The starting design is an 88-residue minibinder that rests mainly on its second helix against an antibiotic biosynthesis monooxygenase from Hyphomonas. All structures and binding effects described here are computed, and none is measured.

Target sequence: MPCSGNPGCAMKSCRTGPKTRVCRSASTMRWCGTKGANAMIIVTGSVRTRPETAAELVALCRDHCARSRAEDGCIAHNVHADCDDPALLVFIEYWRDMNALKAHFALKESREFVKAARQLSAGGTRMRIFRAEEVKADA

Starting binder: MSYSIEFRSGNRKGAVSGLRGFIEAAQNGSLTEIEEASVFVLANLLPYLDDGDEKLIREIEKLKLSPEKRKLADEIVADLYKAVKSNQ

Backbone model:
């Protein structure tokens, strides 16, 4: 079940049994993931195009990524078309820490983007946010 | 592990539900749970807030919280009010 009482256990592999860290829809508002003060933040997101507005939505998404890459704490922010589902645009974002991501969401331009993209899309928007450490030799 | 968030249709119902979920996390959750709830609010709900949400925002302001929780809640309240004003 839960990983209670183990703050010194870095990812204690709370996955040894059927206990799952359940990440739910908006109605549950639960964040299930590893915690680390120094963990980077990875965001994946998606939005689906409609034929009549697809070009406009793609341009909007590209502009949002370009603007986001200039923000403090943004390591990378890109949008990609899914090779097997051409209507699906997939965002992959890397942020230094949660505070950088929160500042990003609070920006007026980011809020305007979300509303405009929603109006141009076919719906089905999805976002996942992860705390993660990159496995690399320089650490 | 992650959580999934749906942005379908510019949904104001989700905004109200999310603010109430934040209140629940603030009253009954750990600091980590409040942080996670704040990220959810900022990521999903901030674009859809309007002045009709001010009652709930004031409720958050008036919650009796430990000093650490109060600090986090106050940061979110500032962003919530800013969004209400600028979304007009």
């Amino acid at each position: 079940m839960p990983c209670s009482g183990n703050p010194g256990c870095a990812m204690k592999s709370c996955r040894t049994g059927p206990k799952t860290r359940v990440c739910r829809s908006a109605s549950t508002m639960r964040w299930c993931g590893t915690k680390g003060a120094n963990a980077m933040i990875i965001v994946t997101g998606s939005v689906r195009t409609r034929p009549e507005t697809a070009a406009e939505l793609v341009a909007l998404c590209r502009d949002h990524c370009a603007r986001s890459r200039a923000e403090d704490g943004c390591i990378a922010h890109n949008v990609h078309a899914d090779c097997d589902d051409p209507a699906l645009l997939v965002f992959i974002e890397y942020w230094r820490d949660m505070n950088a991501l929160k500042a990003h969401f609070a920006l007026k331009e980011s809020r305007e983007f979300v509303k405009a993209a929603r109006q141009l899309s076919a719906g089905g928007t999805r976002m996942r946010i992860f705390r993660a450490e990159e496995v690399k030799a320089d650490a | 592990m992650s959580y999934s968030i749906e942005f379908r249709s510019g949904n104001r119902k989700g905004a109200v539900s999310g603010l109430r979920g934040f209140i629940e996390a603030a009253q009954n959750g750990s600091l980590t749970e409040i942080e996670e709830a704040s990220v959810f609010v900022l990521a999903n709900l901030l674009p859809y807030l309007d002045d009709g949400d001010e009652k709930l925002i004031r409720e958050i302001e008036k919650l009796k919280l430990s000093p650490e929780k109060r600090k986090l809640a106050d940061e979110i309240v500032a962003d919530l009010y800013k969004a209400v004003k600028s979304n007009q």

Along that helix, binder Val39 meets target Met98, Leu42 and Ala43 cover Phe105, Leu46 reaches Ala106 and Arg111, and Glu35 forms a salt bridge with Lys102. In the following loop, binder Pro47 and Tyr48 lie against target Lys115. The binder's fourth helix adds a hydrogen bond from Ser86 to Arg111, and its first strand sets Phe7 on target Met127.

Every substitution is in the binder. Each mutant is built from and compared with the reference, the best design so far.

## Mutant 1: positions 43 and 48

Changing alanine 43 to leucine and tyrosine 48 to phenylalanine makes predicted binding much weaker. In the reference, Ala43 sits against target Phe105 and Tyr48 against Lys115, but the mutant cannot be placed reliably. Leucine may crowd a tight spot, or the tyrosine hydroxyl may matter. The pair is dropped.

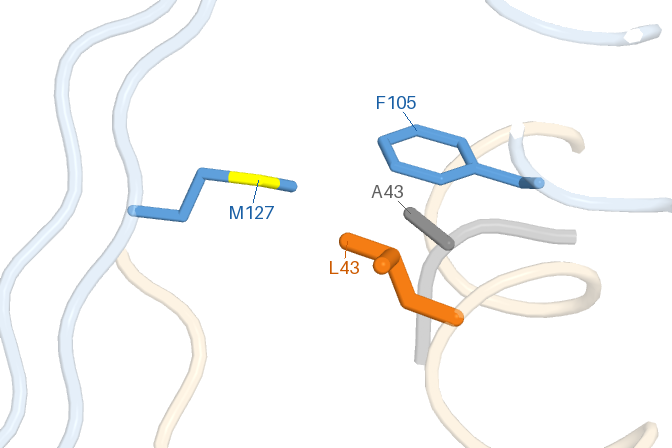
Alanine 43 to leucine near target Phe105 and Met127, with the old side chain gray, the new one orange and target residues blue. Each close-up shows one of several predicted models, with close polar atoms joined by dashes; the discussion ignores those that don't recur across predictions.

## Mutant 2: position 38

With serine 38 changed to alanine, predicted binding is weaker. This second-helix serine only grazes target Lys102, and alanine makes no lasting contact. The binder shifts, and its Leu46 leaves target Ala106. A hydroxyl near the lysine appears useful, and serine stays.

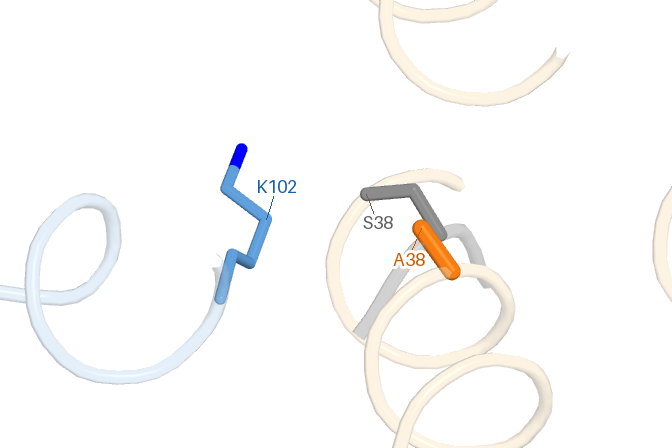
Serine 38 to alanine beside target Lys102.

## Mutant 3: positions 32 and 42

Threonine 32 to glutamine, together with leucine 42 to tyrosine, gives much stronger predicted binding. Both lie in the second helix, but neither residue at 32 holds a target contact. Tyr42 keeps leucine's contacts with target Lys102 and Phe105 and adds Ala106. Binder Ser38 and Asn87 also gain hydrogen bonds, to Lys102 and Arg111 respectively.

The broad ring plausibly covers this patch better, although its effect is not isolated. This mutant becomes the reference.

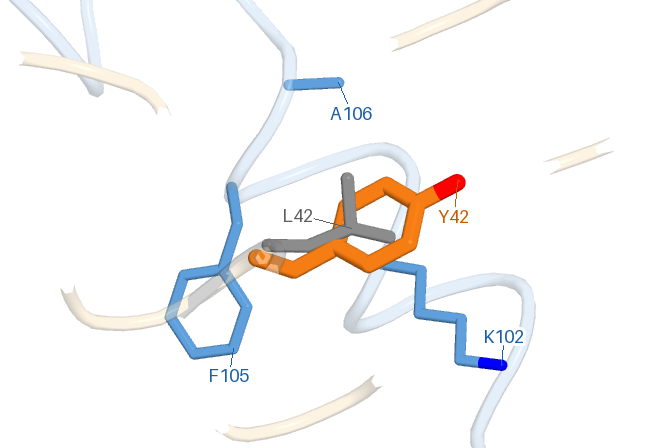
Leucine 42 to tyrosine among target Lys102, Phe105 and Ala106.

## Mutant 4: position 7

Changing phenylalanine 7 to tyrosine leaves predicted binding essentially unchanged. The ring gives up its packing on target Met127 and just brushes Thr125, while binder Val39 and Phe40 gain contact with Ile129. These changes may cancel out. The reference keeps phenylalanine.

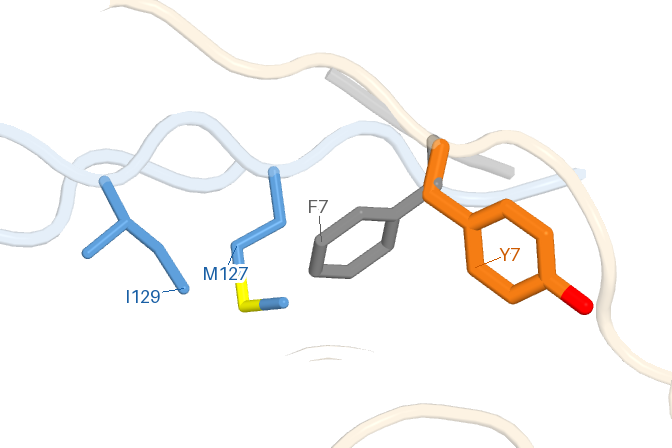
Phenylalanine 7 to tyrosine near target Met127 and Ile129.

## Mutant 5: positions 35 and 83

When glutamate 35 becomes glutamine and alanine 83 becomes glutamate, predicted binding is far weaker. In the current reference, Glu35 pairs with target Arg131, and Ala83 in the fourth helix lies against Arg111. The mutant has no dependable placement. Glutamine cannot form a salt bridge, and glutamate may be too large at 83 despite its complementary charge. Neither is kept.

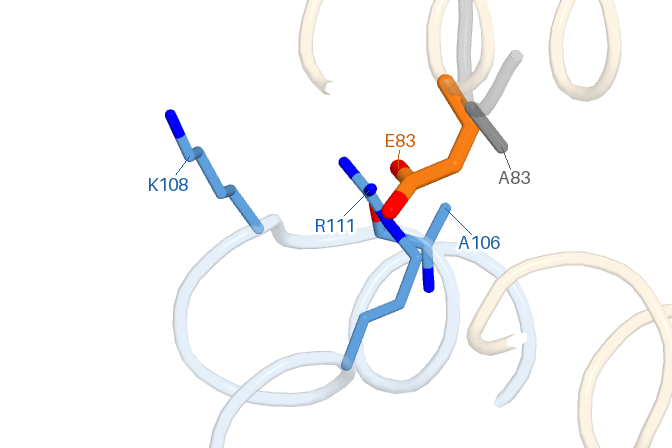
Alanine 83 to glutamate, laid onto the earlier pose, with target Ala106, Lys108 and Arg111.

## Mutant 6: position 16

Valine 16 to proline yields stronger predicted binding and a new reference. Neither residue at this loop position stays in touch with the target, so contacts do not explain the gain. Proline restricts the backbone and may favor a suitable loop shape.

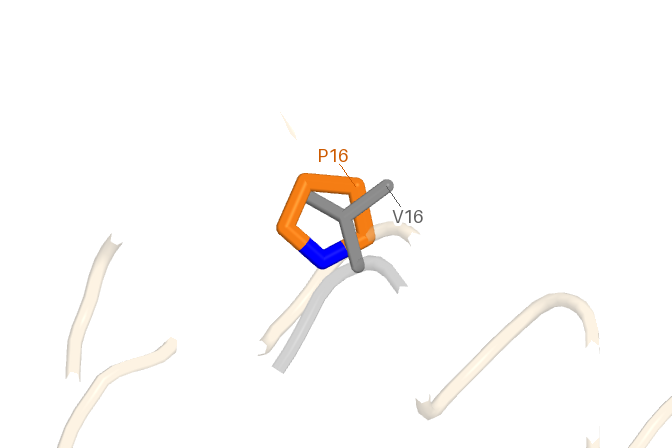
Valine 16 to proline, with the old binder laid onto the new pose and no target residue close enough to draw.

## Mutant 7: positions 8 and 46

Replacing arginine 8 with tyrosine and leucine 46 with asparagine weakens predicted binding greatly. In the first strand, Tyr8 removes a like-charge encounter with target Arg126 and packs against Met127. Asn46, however, loses leucine's hold on Ala106 and Arg111. The binder moves, breaking the backbone hydrogen bond between its Ile5 and target Ile129. Lost nonpolar packing may outweigh any relief of repulsion, and the reference stands.

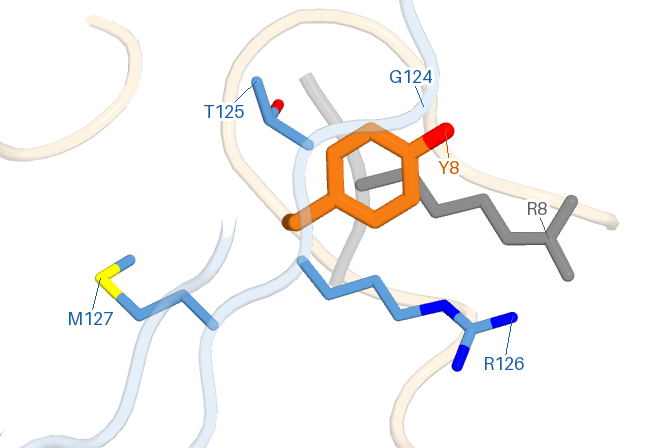
Arginine 8 to tyrosine beside target Thr125, Arg126 and Met127.

## Mutant 8: position 35

Shortening glutamate 35 to aspartate makes predicted binding much weaker. Glu35 now only skims target Lys102, yet the mutant has no credible docked position. So slight a contact hardly explains the loss. Since the charge is preserved, reach or glutamate's greater helix preference may matter. Glutamate is retained.

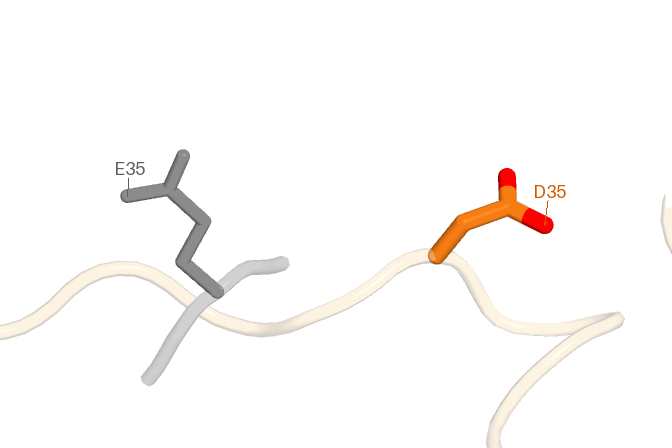
Glutamate 35 to aspartate, laid onto the earlier pose, with no target residue close enough to draw.

## Mutant 9: positions 6 and 42

Glutamate 6 to leucine plus tyrosine 42 to glutamate leaves predicted binding far weaker. Glu6, just before the first strand, forms a salt bridge with target Arg126 and packs on Arg128, whereas leucine only packs on Arg126. Glu42 still meets Lys102 and Phe105 but loses Ala106. A carboxylate probably suits the phenylalanine surface poorly, though either change could be responsible. Both are discarded.

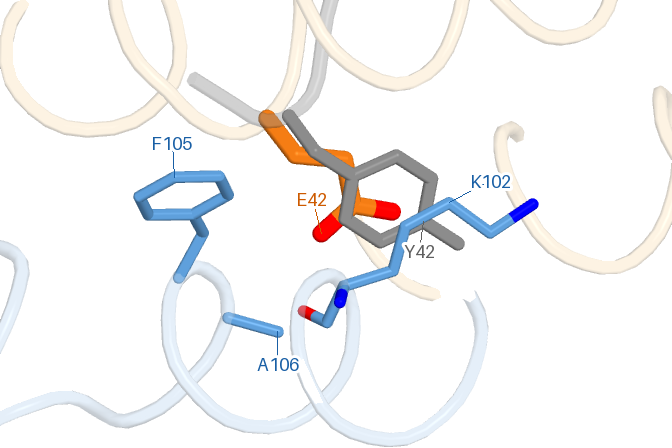
Tyrosine 42 to glutamate among target Lys102, Phe105 and Ala106.

## Mutant 10: positions 10 and 86

With glycine 10 changed to leucine and serine 86 to glutamate, predicted binding is stronger. Gly10, in the loop after the first strand, offers a backbone hydrogen bond to target Arg118. Leu10 instead nestles among Met98, Ile129, Phe130 and Arg131 and bonds to the Ile129 backbone. At 86, the hydrogen bond to Arg111 becomes a salt bridge.

The binder shifts and its strand pairs differently. Ile5 releases target Ile129 and Glu6 loses Arg126, while Glu6 and Arg8 form backbone bonds with target Glu133 and Arg131. Both the new packing and the charge pair may help, and this mutant takes over as the reference.

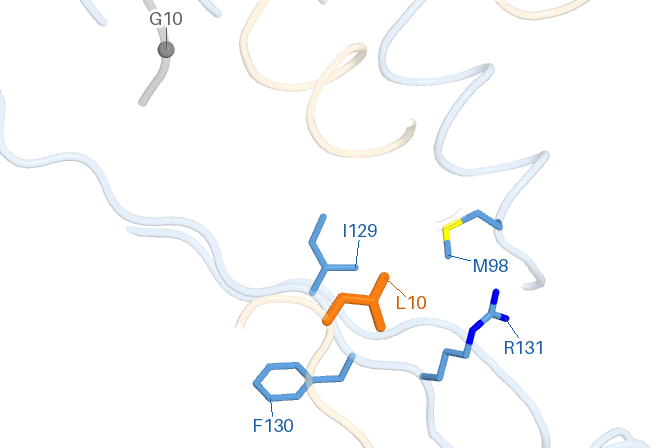
Glycine 10 to leucine, with the old binder laid onto the new pose, among target Met98, Ile129, Phe130 and Arg131.

## Mutant 11: positions 17 and 36

Serine 17 to glutamate and glutamate 36 to aspartate together give weaker predicted binding. Loop position 17 has no stable target contact in either form. In the second helix, Asp36 keeps the salt bridge to target Arg131 but loses glutamate's packing against it, and the binder docks differently. The longer side chain may supply useful surface as well as charge. The reference is unchanged.

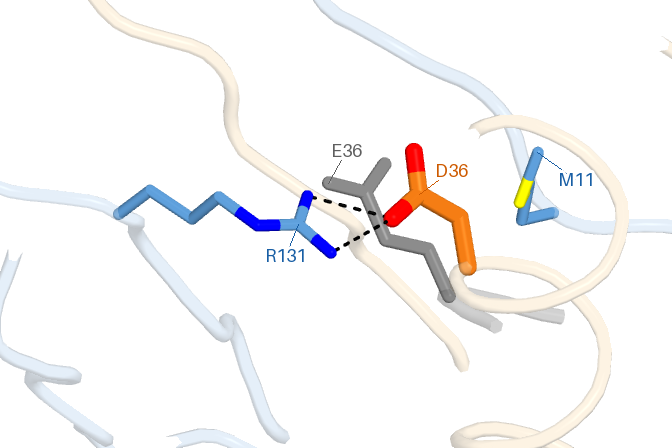
Glutamate 36 to aspartate, with the old binder laid onto the new pose, near target Met11 and Arg131.

## Mutant 12: position 18

Changing glycine 18 to alanine makes predicted binding far weaker. Neither residue engages the target, but the binder slips: Glu6 and Arg8 lose their backbone bonds, and binder Tyr3 pairs with target Arg131 instead. Glycine permits backbone angles that alanine disfavors, which this loop may need to position the strand. Glycine remains.

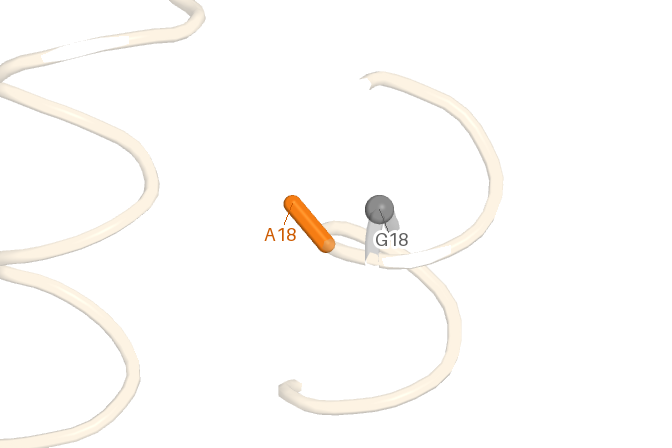
Glycine 18 to alanine, with the old binder laid onto the new pose and no target residue close enough to draw.

## Mutant 13: position 79

For aspartate 79 to alanine, predicted binding is much weaker. This fourth-helix position touches target Ala106 in the starting design, but has no persistent contact in the reference or the mutant. The binder adopts a different pose, for reasons the contacts do not reveal. Aspartate is kept.

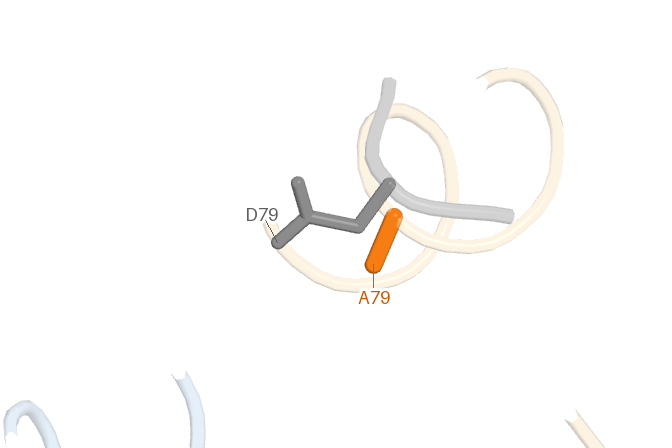
Aspartate 79 to alanine, with no target residue close enough to draw.

## Mutant 14: positions 32 and 47

Combining glutamine 32 to isoleucine with proline 47 to glutamine weakens predicted binding sharply. Position 32 still has no target partner, and Gln47 loses proline's packing on target Arg111 and Val114. The binder shifts so that Leu45 replaces Leu46 on target Ala106, and Tyr48 leaves Lys115. Proline probably both fills this spot and shapes the loop. The pair is set aside.

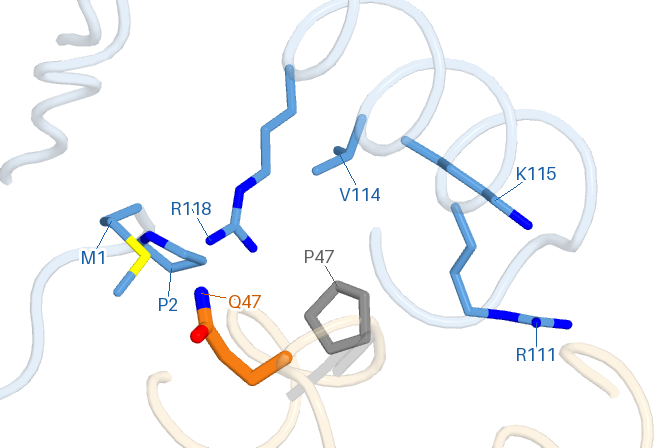
Proline 47 to glutamine near target Arg111, Val114, Lys115 and Arg118.

## Mutant 15: positions 8 and 87

Arginine 8 to asparagine with asparagine 87 to histidine produces far weaker predicted binding. Asn8 escapes the like charge of target Arg131 but loses the backbone bond to it, and neighboring strand contacts disappear as the binder moves. His87, in the fourth helix, loses the hydrogen bond to Arg111. Either loss could contribute, and the reference holds.

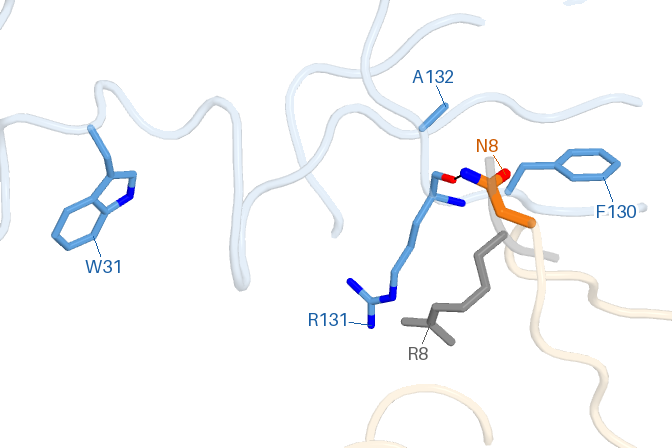
Arginine 8 to asparagine near target Phe130, Arg131 and Ala132.

## Mutant 16: positions 2 and 46

When serine 2 becomes tryptophan and leucine 46 becomes glutamate, predicted binding is much weaker. Position 2 makes no regular target contact either way. Glu46 leaves target Ala106 and Arg111 despite the arginine's opposite charge, and binder Leu45 moves in while Pro47 loses its packing. As with asparagine, a polar residue seems a poor stand-in for leucine, though neither is tested alone. This pair is dropped.

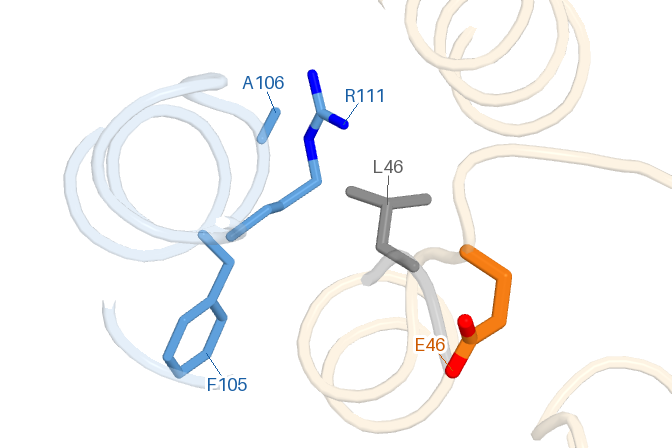
Leucine 46 to glutamate near target Phe105, Ala106 and Arg111.

## Mutant 17: positions 43 and 87

Alanine 43 to tryptophan and asparagine 87 to aspartate leave predicted binding far weaker. Trp43 keeps target Phe105 and Met127 and adds Val114, while Asp87 turns a hydrogen bond to Arg111 into a salt bridge. However, binder Glu36 loses packing on Arg131 and Val39 on Lys102. Bulk at 43 may pry the helix away, consistent with the earlier leucine, or adjacent acids at 86 and 87 may repel. Neither change is adopted.

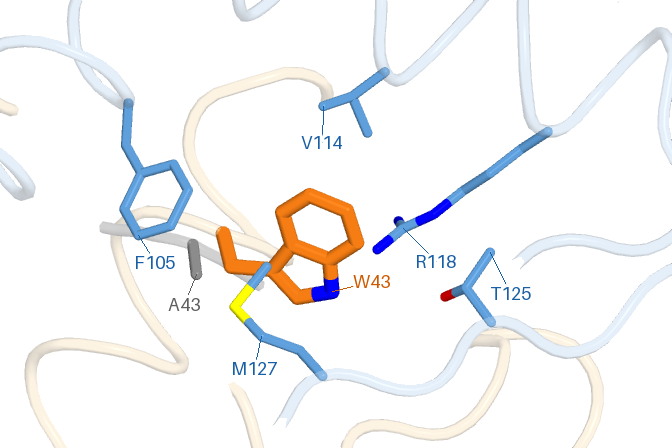
Alanine 43 to tryptophan among target Phe105, Val114 and Met127.

## What this target wants

The best design is mutant 10, which carries Leu10, Pro16, Gln32, Tyr42 and Glu86. Its modelled interface is confident, and its predicted binding is much stronger than the starting design's.

Final binder: MSYSIEFRSLNRKGAPSGLRGFIEAAQNGSLQEIEEASVFVYANLLPYLDDGDEKLIREIEKLKLSPEKRKLADEIVADLYKAVKENQ

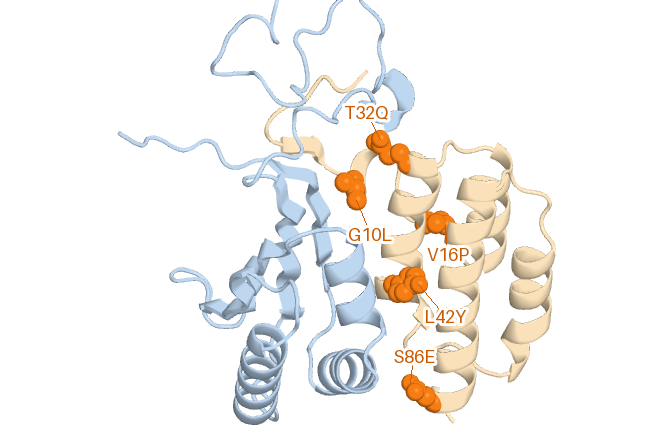
The final complex, with the target pale blue, the binder pale orange and side chains that differ from the start as orange spheres.

The predictions favor a largely nonpolar face over target Met98, Phe105, Met127 and Ile129, built from binder Val39, Phe40, an aromatic residue at 42 and a small one at 43. Leu46 and Pro47 extend it to target Arg111, and Tyr48 reaches Lys115 and Arg118. Alongside, the binder's first strand pairs with the target's backbone from Ile129 to Glu133, with leucine filling the space at 10.

Around this core, the predictions favor polar partners for the target's basic residues: glutamates at 35 and 36 for Arg131, Ser38 for Lys102, and Glu86 and Asn87 for Arg111. Pro16, Gly18 and Asp79 are also preferred, despite lacking direct contacts.

They argue against shortening the glutamates at 35 and 36, enlarging 43, replacing Arg8, or putting acids or amides at 42, 46 and 47. Apart from position 35, these cautions rest on paired substitutions, so individual effects remain uncertain.